Biochemist: The target is a DUF3601 domain-containing protein from Mucilaginibacter: MSSDEFNKLGYHKKTEAVLTGTFLADRLTDHFYVKLYNLDNFYIEVFFDDRSHLIVKFRAFEHTLFVLPYLEEVKIAV

The starting antibody Fv, numbered sequentially along its heavy (HC) and light (LC) chains, is: VH: QVQLVQSGAEVKKPGASVKVSCKAFGYTFIMYNIHWVRQAPGQGLEWVGWINPKKGFTNYAQKFQGRVTMTRDTSISTAYMELSRLRSDDTAVYYCAREANAANALDIWGQGTMVTVSS VL: DIQMTQSPSSVSASVGDRVTIACRASESININLNWYQQRPGKAPQLLIYAAKYLESGVPSRFSGSGSGTDFTLTINSLQPEDFATYYCQQDIIDPFTFGGGTKLEIK

Computed backbone of the complex, before any changes:
């Protein structure tokens, strides 16, 4: 599945696709808990509302620049 | 200052095409989807579609499929919307808006471009 | 497509009043509901996202609530700058559909 094909799926199908992927990392934002997955040749961020735990957004990307927030915790500790 | 600046007003005849530009300032253009939303005079907001500037991927509302083309030029941080085979009910203000990273909400809007279609 | 129904279509109120605007989705949108304010002759501005979170710079007199199909925007202690049209919008699935708007007028 390409990231373009993923982006065209409805929420139920996106959730099913993410469950076939590999969890890589997580992070917190102001209001959201974010899980990063790898699926095929791209990444998916799943944004969960911190209070309700409901999914707010799926963000698919292929560019490694978007992975930097997950790596910065390690760099800061060094 | 994060902003979207759109091209000026257009007056067109039925059957013509219009291309509206939307230039981004103050942020990394390729990292945010751009949506297009229109508003006919005295009416509500109507979603036209979005473009992903990094890959050029698009999705359009069904009523515009086949008449709308969204493109971008990443070298000048500019998104475009072209609407063809114009008719009088396409008269509207056309907005570009940026999709936020942490939510699907449209957090930054352009000033709007009035497109008038009249015989 | 998910239909978004706003009520009322217009409301007349005085400075200092509390105003509540309703938005209903034709099917569940979880909390994927945004509120926009549009002042006359201006572009819309994001007020509230994910049903309840205020966008940066939005006054605390604005609040949002709801989940599933029924949502509300509340303005406590209405101010003169709040006279505008308000739109709800779902952002769970394309096309991102808007409510018909609620025009808030000074009494």
């Amino acid at each position: 599945m390409s990231s373009d094909e993923f982006n065209k799926l409805g929420y139920h199908k996106k959730t099913e696709a993410v469950l076939t992927g590999t969890f890589l990392a997580d992070r917190l934002t102001d209001h959201f808990y974010v899980k990063l997955y790898n699926l095929d040749n791209f990444y998916i961020e799943v944004f969960f509302d911190d209070r309700s735990h409901l999914i707010v957004k799926f963000r698919a990307f292929e560019h490694t620049l978007f992975v930097l927030p997950y790596l910065e915790e390690v760099k800061i500790a060094v | 200052q994060v902003q979207l600046v759109q091209s000026g007003a257009e007056v067109k005849k039925p059957g013509a095409s219009v291309k509206v530009s939307c230039k981004a300032f103050g942020y990394t253009f390729i990292m945010y989807n751009i949506h297009w939303v229109r508003q006919a005079p005295g009416q509500g907001l109507e979603w036209v579609g979005w473009i992903n500037p990094k890959k050029g991927f698009t999705n359009y509302a069904q009523k515009f499929q086949g008449r709308v083309t969204m493109t971008r030029d990443t070298s000048i941080s500019t998104a475009y919307m072209e609407l063809s085979r114009l008719r009088s009910d396409d008269t509207a203000v056309y907005y570009c808006a940026r999709e936020a990273n942490a939510a699907n909400a449209l957090d930054i809007w352009g000033q709007g471009t009035m497109v008038t279609v009249s015989s | 497509d998910i239909q978004m129904t706003q009520s009322p279509s217009s409301v007349s109120a005085s400075v200092g009043d509390r105003v509540t605007i309703a938005c209903r989705a034709s099917e569940s949108i979880n909390i994927n509901l945004n509120w926009y304010q549009q002042r006359p002759g201006k572009a819309p501005q994001l007020l509230i996202y994910a049903a309840k979170y205020l966008e940066s710079g939005v006054p605390s007199r604005f609040s949002g609530s709801g989940s599933g199909t029924d949502f509300t925007l509340t303005i406590n202690s209405l101010q003169p700058e709040d006279f505008a049209t308000y739109y709800c919008q779902q952002d769970i699935i394309d096309p991102f559909t808007f409510g018909g708007g609620t025009k808030l007028e000074i009494k």

Structural biologist: Nothing here is measured; all structures and effects on binding are predictions.

Biochemist: The first mutant combines HC K55R and LC Y49V. Lys55 forms a salt bridge with target Glu62, and Tyr49 rests against target Phe32. Does this hurt or help binding?

Structural biologist: It is predicted to hurt, so the starting design stays. The mutant cannot be placed reliably on the target. Valine may be too short to replace the aromatic contact, but either edit could be responsible.

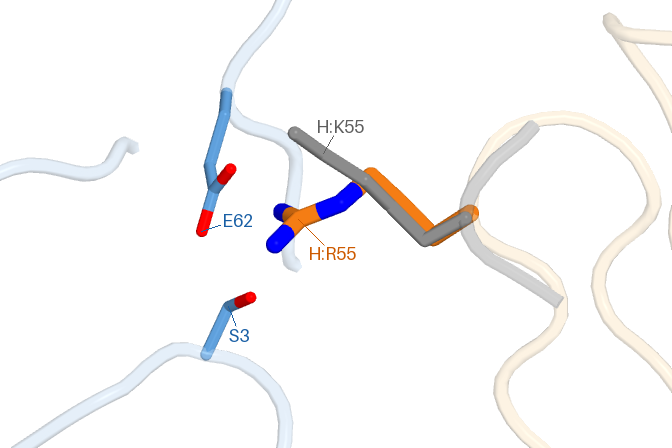
HC K55R laid onto the earlier design's pose, with the old side chain gray, the new one orange, and target Ser3 and Glu62 blue. Only one of the repeated predictions is pictured each time, with dashes for its possible hydrogen bonds; only those that persist from model to model count as bonds in the text.

Biochemist: Take HC F57K with LC Y53Q. Phe57 touches target Asp4, while Tyr53 lies against target His31 and hydrogen-bonds to Asp49. Is this an upgrade?

Structural biologist: No, it's a predicted downgrade, with no dependable binding orientation. Both edits swap a ring for a flexible polar chain, which probably sacrifices packing.

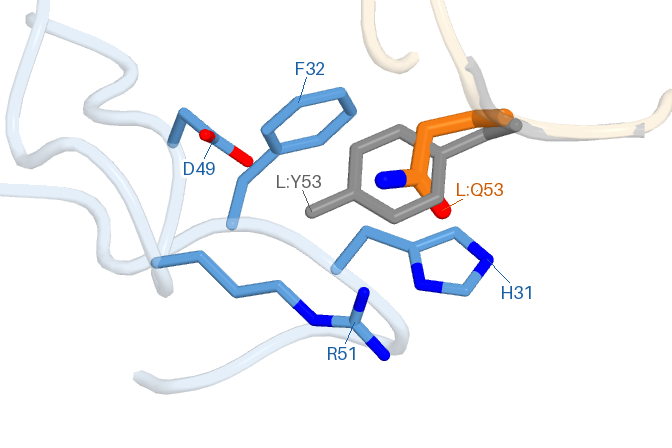
LC Y53Q laid onto the earlier design's pose, beside target His31, Phe32, Asp49 and Arg51.

Biochemist: What about LC N32R, Y49W and K52D? Asn32 hydrogen-bonds to the backbone of target Val56, Tyr49 meets target Phe32, and Lys52 pairs with target Asp49. Would you expect binding to rise or fall?

Structural biologist: To fall, most likely, so these edits are dropped. The modelled complex is too uncertain to show new contacts. Arginine and tryptophan may crowd the interface, and aspartate could repel target Asp49.

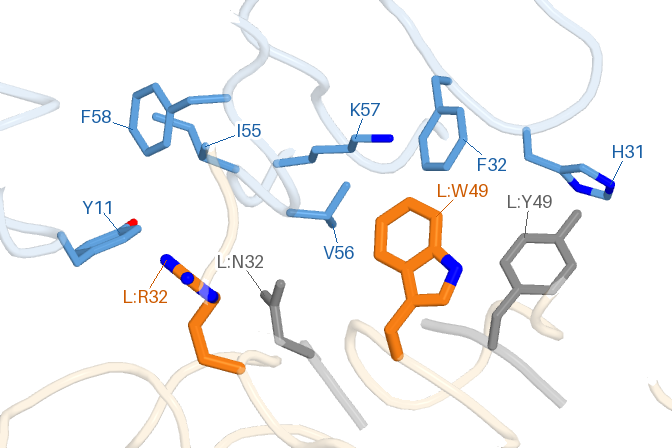
LC N32R and Y49W, with target residues including Phe32 and Val56.

Biochemist: Now HC K54N and A103T. Lys54 leans on target His63, and Ala103 makes a backbone hydrogen bond to target Lys57. True or false: this mutant binds less tightly than the best design so far.

Structural biologist: False; it is predicted to bind far more tightly, and both edits carry forward. Thr103 keeps the backbone bond and adds packing against target Phe32, while Asn54 only grazes target Glu62 and His63. HC Lys55 loses its salt bridge and HC Asn101 its backbone bond. Threonine plausibly fills space that alanine leaves empty, though its contribution isn't isolated.

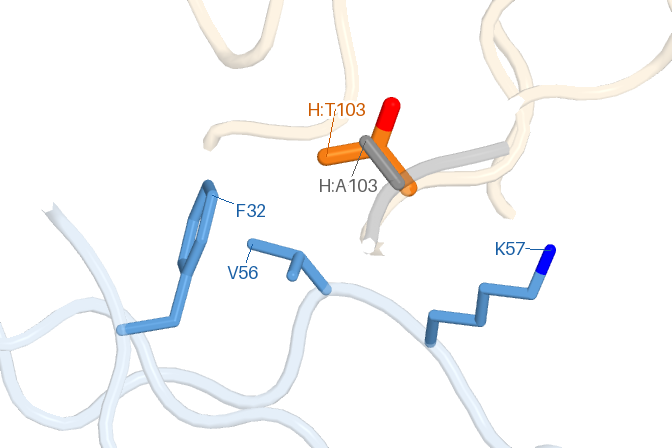
HC A103T with target Phe32, Val56 and Lys57.

Biochemist: Next come HC N52D, HC N101E and LC K52S. Asn52 has no stable target contact, Asn101 hydrogen-bonds to target Arg59, and Lys52 pairs with target Asp49 but sits near target Arg51. Help or hurt?

Structural biologist: They help in the prediction, and all three are kept. Glu101 forms salt bridges with target Arg27 and Arg59 and regains the backbone bond to Lys57. Ser52 hydrogen-bonds to target Arg51, while Asp52 still has no steady partner. HC Lys55 also picks up target Ser3, Asp4 and Glu62. Better charge matching is the likely reason: an acid now meets two arginines, and a positive charge beside a third is gone.

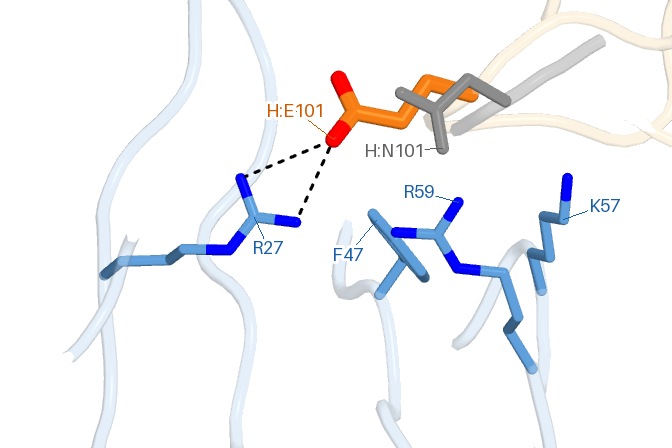
HC N101E with target Arg27, Phe47, Lys57 and Arg59.

Biochemist: Consider HC A100R, HC A102H and LC A50I. Ala100 bonds through its backbone to target Lys57, Ala102 touches target Phe32 and Phe47, and Ala50 also meets Phe32. An upgrade?

Structural biologist: No, a sideways move in predicted binding, so the alanines stay. Arg100 keeps the backbone bond, His102 adds target Thr29, and Ile50 adds target Val56. However, LC Asn30 slips off target Leu54 and LC Tyr53 off target Phe32, so gains and losses may cancel.

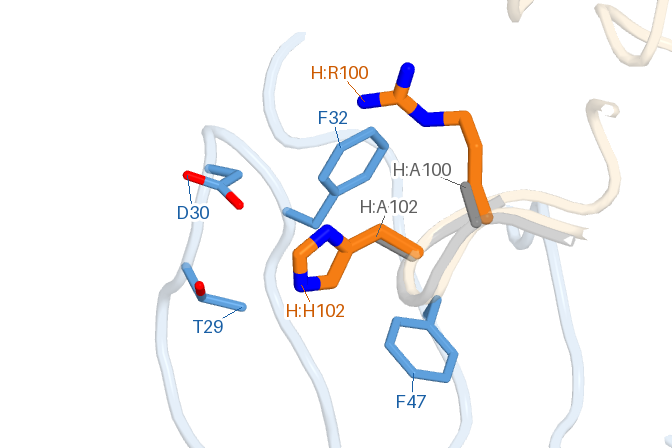
HC A102H and A100R with target Thr29, Asp30, Phe32 and Phe47.

Biochemist: In the mutant with HC N54S and LC I93D, the old residues only brush target His63 and Tyr11, respectively. Should binding rise or fall?

Structural biologist: It is expected to rise, and this becomes the best design so far. Asp93 settles against target Gly10 and Tyr11 and hydrogen-bonds to the Tyr11 backbone. Ser54 skims target His63 and Phe66, HC Ile30 gains contact with His63, and LC Ala50 loses target Phe32. The carboxylate may anchor its loop, but the serine could matter too.

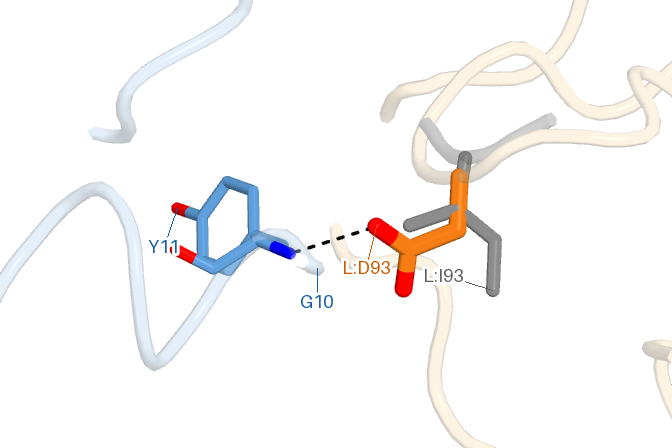
LC I93D with target Gly10 and Tyr11.

Biochemist: Suppose HC A102D comes with LC D93I. Ala102 sits against target Phe32 and Phe47, and Asp93 holds the target's Tyr11 backbone. True or false: binding weakens.

Structural biologist: False; computed binding is roughly equal, and neither edit is adopted. Asp102 still touches both rings, Ile93 loses the hydrogen bond, and HC Lys55 loses target Glu62. The contacts don't explain the tie, which cautions against crediting Asp93 alone for the previous gain.

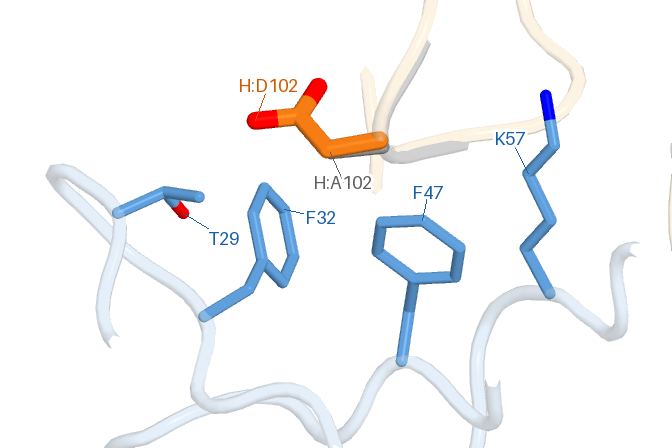
HC A102D with target Thr29, Phe32, Phe47 and Lys57.

Biochemist: How about HC T28V and LC S52Y? Thr28 hardly reaches target Leu65, and Ser52 hydrogen-bonds to target Arg51. Do they hurt or help?

Structural biologist: Neither, by prediction, so the design is unchanged. Val28 remains peripheral. Tyr52 lies along target Arg51 and hydrogen-bonds to target Asp49, apparently an even trade between two neutral, hydroxyl-bearing residues.

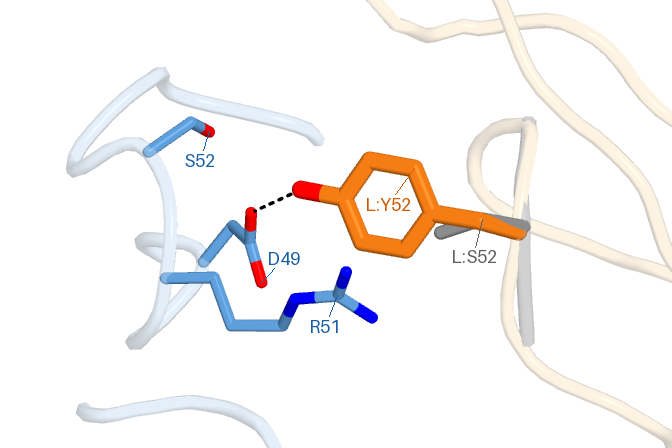
LC S52Y with target Asp49, Arg51 and Ser52.

Biochemist: Take LC N30D and Y53F. Asn30 hydrogen-bonds to target Tyr11 and touches Leu54. Tyr53 now contacts target His31, Phe32, Asp49 and Arg51, hydrogen-bonding to the latter two. Is this an upgrade?

Structural biologist: No, it's a large predicted downgrade and is discarded. Asp30 keeps its contacts, but Phe53 loses both hydrogen bonds and touches only target His31 and Asp49. LC Asn32 also loses its packing with target Val56. The missing hydroxyl is the likeliest cause, although the new charge at LC position 30 could contribute.

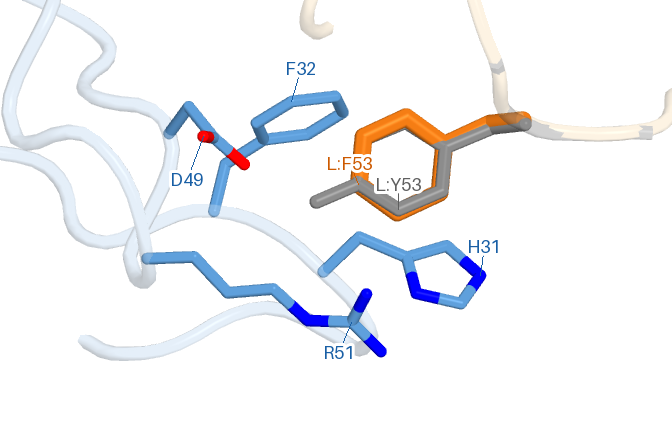
LC Y53F with target His31, Phe32, Asp49 and Arg51.

Biochemist: Now HC M31I and K55R. Met31 covers target Leu65 and Phe66 and makes a backbone bond to Arg59. Lys55 hydrogen-bonds to target Ser3 and bridges to Asp4 and Glu62. Would these raise or lower binding?

Structural biologist: Neither; predicted binding holds level, and they aren't kept. Ile31 preserves methionine's contacts. Arg55 retains the salt bridge to target Asp4 and still touches Glu62, without the other bonds. Keeping one site hydrophobic and the other positive seems sufficient here.

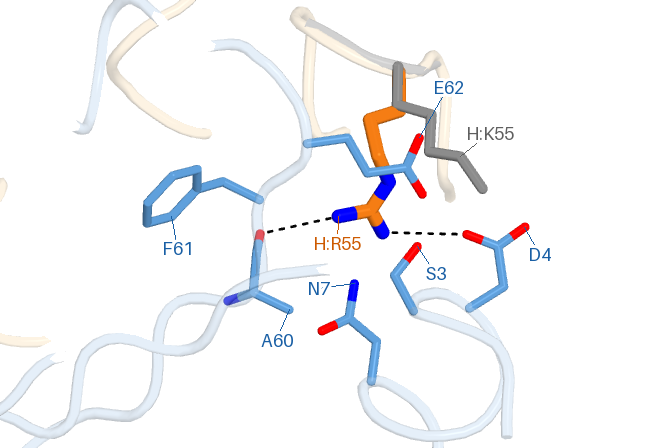
HC K55R with target residues including Ser3, Asp4 and Glu62.

Biochemist: Another mutant has HC W50S, LC Y53D and LC I92W. Trp50 touches target Asn7, Tyr53 bonds to target Asp49 and Arg51, and Ile92 rests on target Tyr11. True or false: it binds less tightly.

Structural biologist: True, far less tightly in the prediction, so it is set aside. Ser50 has no lasting contact, while Trp92 still meets target Tyr11. Asp53 forms a salt bridge with target Arg51 but gives up the ring's packing and sits near the negative Asp49. LC Asn30 and Asp93 also lose their hydrogen bonds to target Tyr11. Repulsion and lost contacts probably add up.

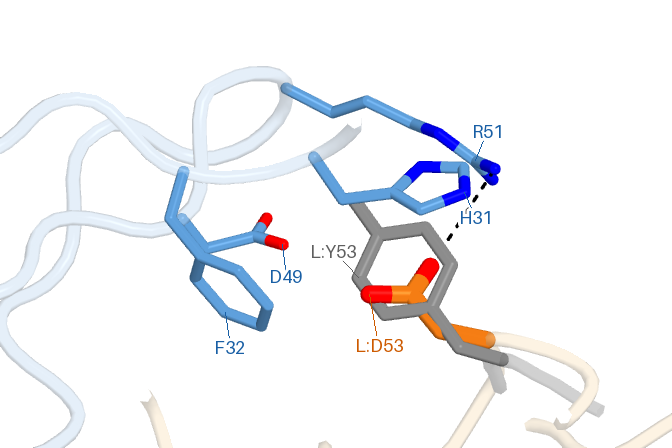
LC Y53D with target His31, Phe32, Asp49 and Arg51.

Biochemist: What of HC T58D and LC I31N? Thr58 grazes target Lys8, and Ile31 nestles against target Asp49, Leu54 and Val56. Hurt or help?

Structural biologist: Neither, as modelled, so both are left out. Asp58 finds no steady partner. Asn31 exchanges the packing for a hydrogen bond to target Asp49, which may compensate.

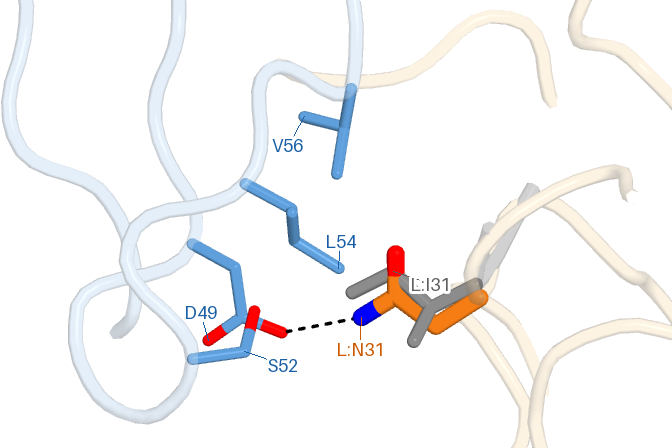
LC I31N with target Asp49, Ser52, Leu54 and Val56.

Biochemist: Consider HC M31F, K55S and E101D. Met31 contacts target Arg59, Leu65 and Phe66; Lys55 engages target Ser3, Asp4 and Glu62; and Glu101 bridges target Arg27 and Arg59. An upgrade?

Structural biologist: No, a predicted sideways move, and nothing carries forward. Phe31 still covers the hydrophobic pair, Ser55 disengages, and the shorter Asp101 keeps the bridge to target Arg59 but not Arg27. Perhaps the lost bridges are dispensable or the phenyl ring compensates; the contacts don't settle it.

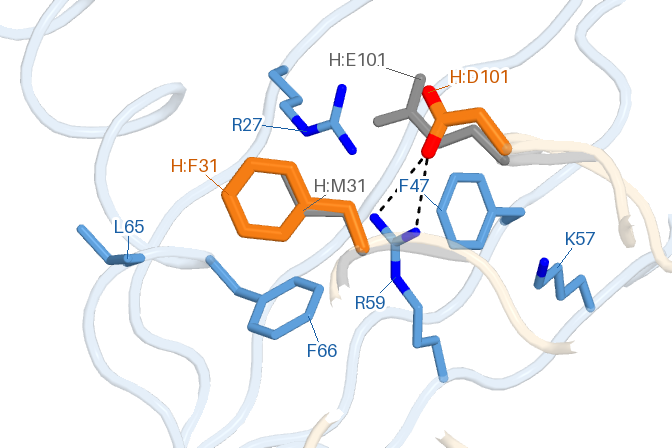
HC E101D and M31F with target residues including Arg27, Arg59, Leu65 and Phe66.

Biochemist: And HC T28L with N104W? Thr28 brushes target Leu65, and Asn104 lies against target Lys57. Would binding rise or fall?

Structural biologist: It is expected to stay about the same, so the best design so far stands. Leu28 makes no persistent contact. Trp104 keeps target Lys57 and adds Phe58, possibly offset by LC Tyr53 losing its packing against target Arg51.

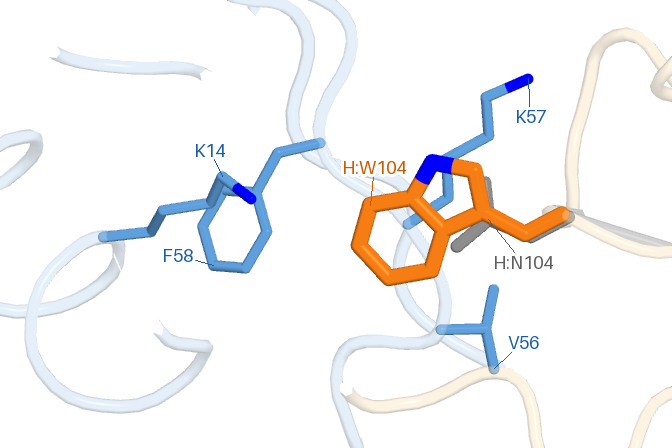
HC N104W with target Lys14, Val56, Lys57 and Phe58.

Biochemist: Which design comes out best overall?

Structural biologist: The one carrying HC N52D, K54S, N101E and A103T with LC K52S and I93D, which is predicted to bind far better than the start: VH: QVQLVQSGAEVKKPGASVKVSCKAFGYTFIMYNIHWVRQAPGQGLEWVGWIDPSKGFTNYAQKFQGRVTMTRDTSISTAYMELSRLRSDDTAVYYCAREAEATNALDIWGQGTMVTVSS VL: DIQMTQSPSSVSASVGDRVTIACRASESININLNWYQQRPGKAPQLLIYAASYLESGVPSRFSGSGSGTDFTLTINSLQPEDFATYYCQQDIDDPFTFGGGTKLEIK

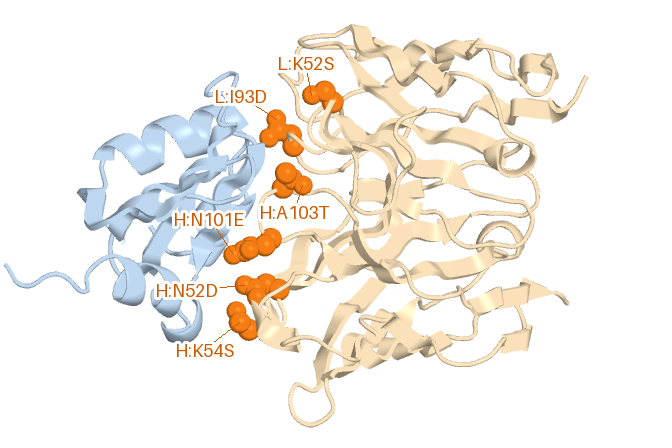
The final complex, with the target pale blue, the binder pale orange, and side chains that differ from the start as orange spheres.

Biochemist: So what does this target want from a binder?

Structural biologist: The predictions favor a third HC binding loop that holds target Lys57 through Glu99 and backbone hydrogen bonds, with an acid at 101 facing target Arg59 and threonine at 103 against target Phe32. On the LC, they favor tyrosine at 53, its ring against target His31 and Phe32 and its hydroxyl available to Asp49 and Arg51. A neutral hydrogen-bonding residue suits neighboring LC position 52.

Around that core, HC position 31 accepts various hydrophobic side chains over target Leu65 and Phe66, LC Asn32 bonds to the target's Val56 backbone, and LC Asn30, Ile92 and Asp93 gather at target Tyr11. Extra bulk at HC 100, 102 or 104 brings no predicted gain.

Avoid placing like charges beside target Asp49 or Arg51, and be wary of replacing HC Trp50, HC Phe57, LC Tyr49 and especially LC Tyr53. Every mutant that changes one of these aromatics is predicted to bind worse, although the edits come in groups, so each residue's share remains an inference.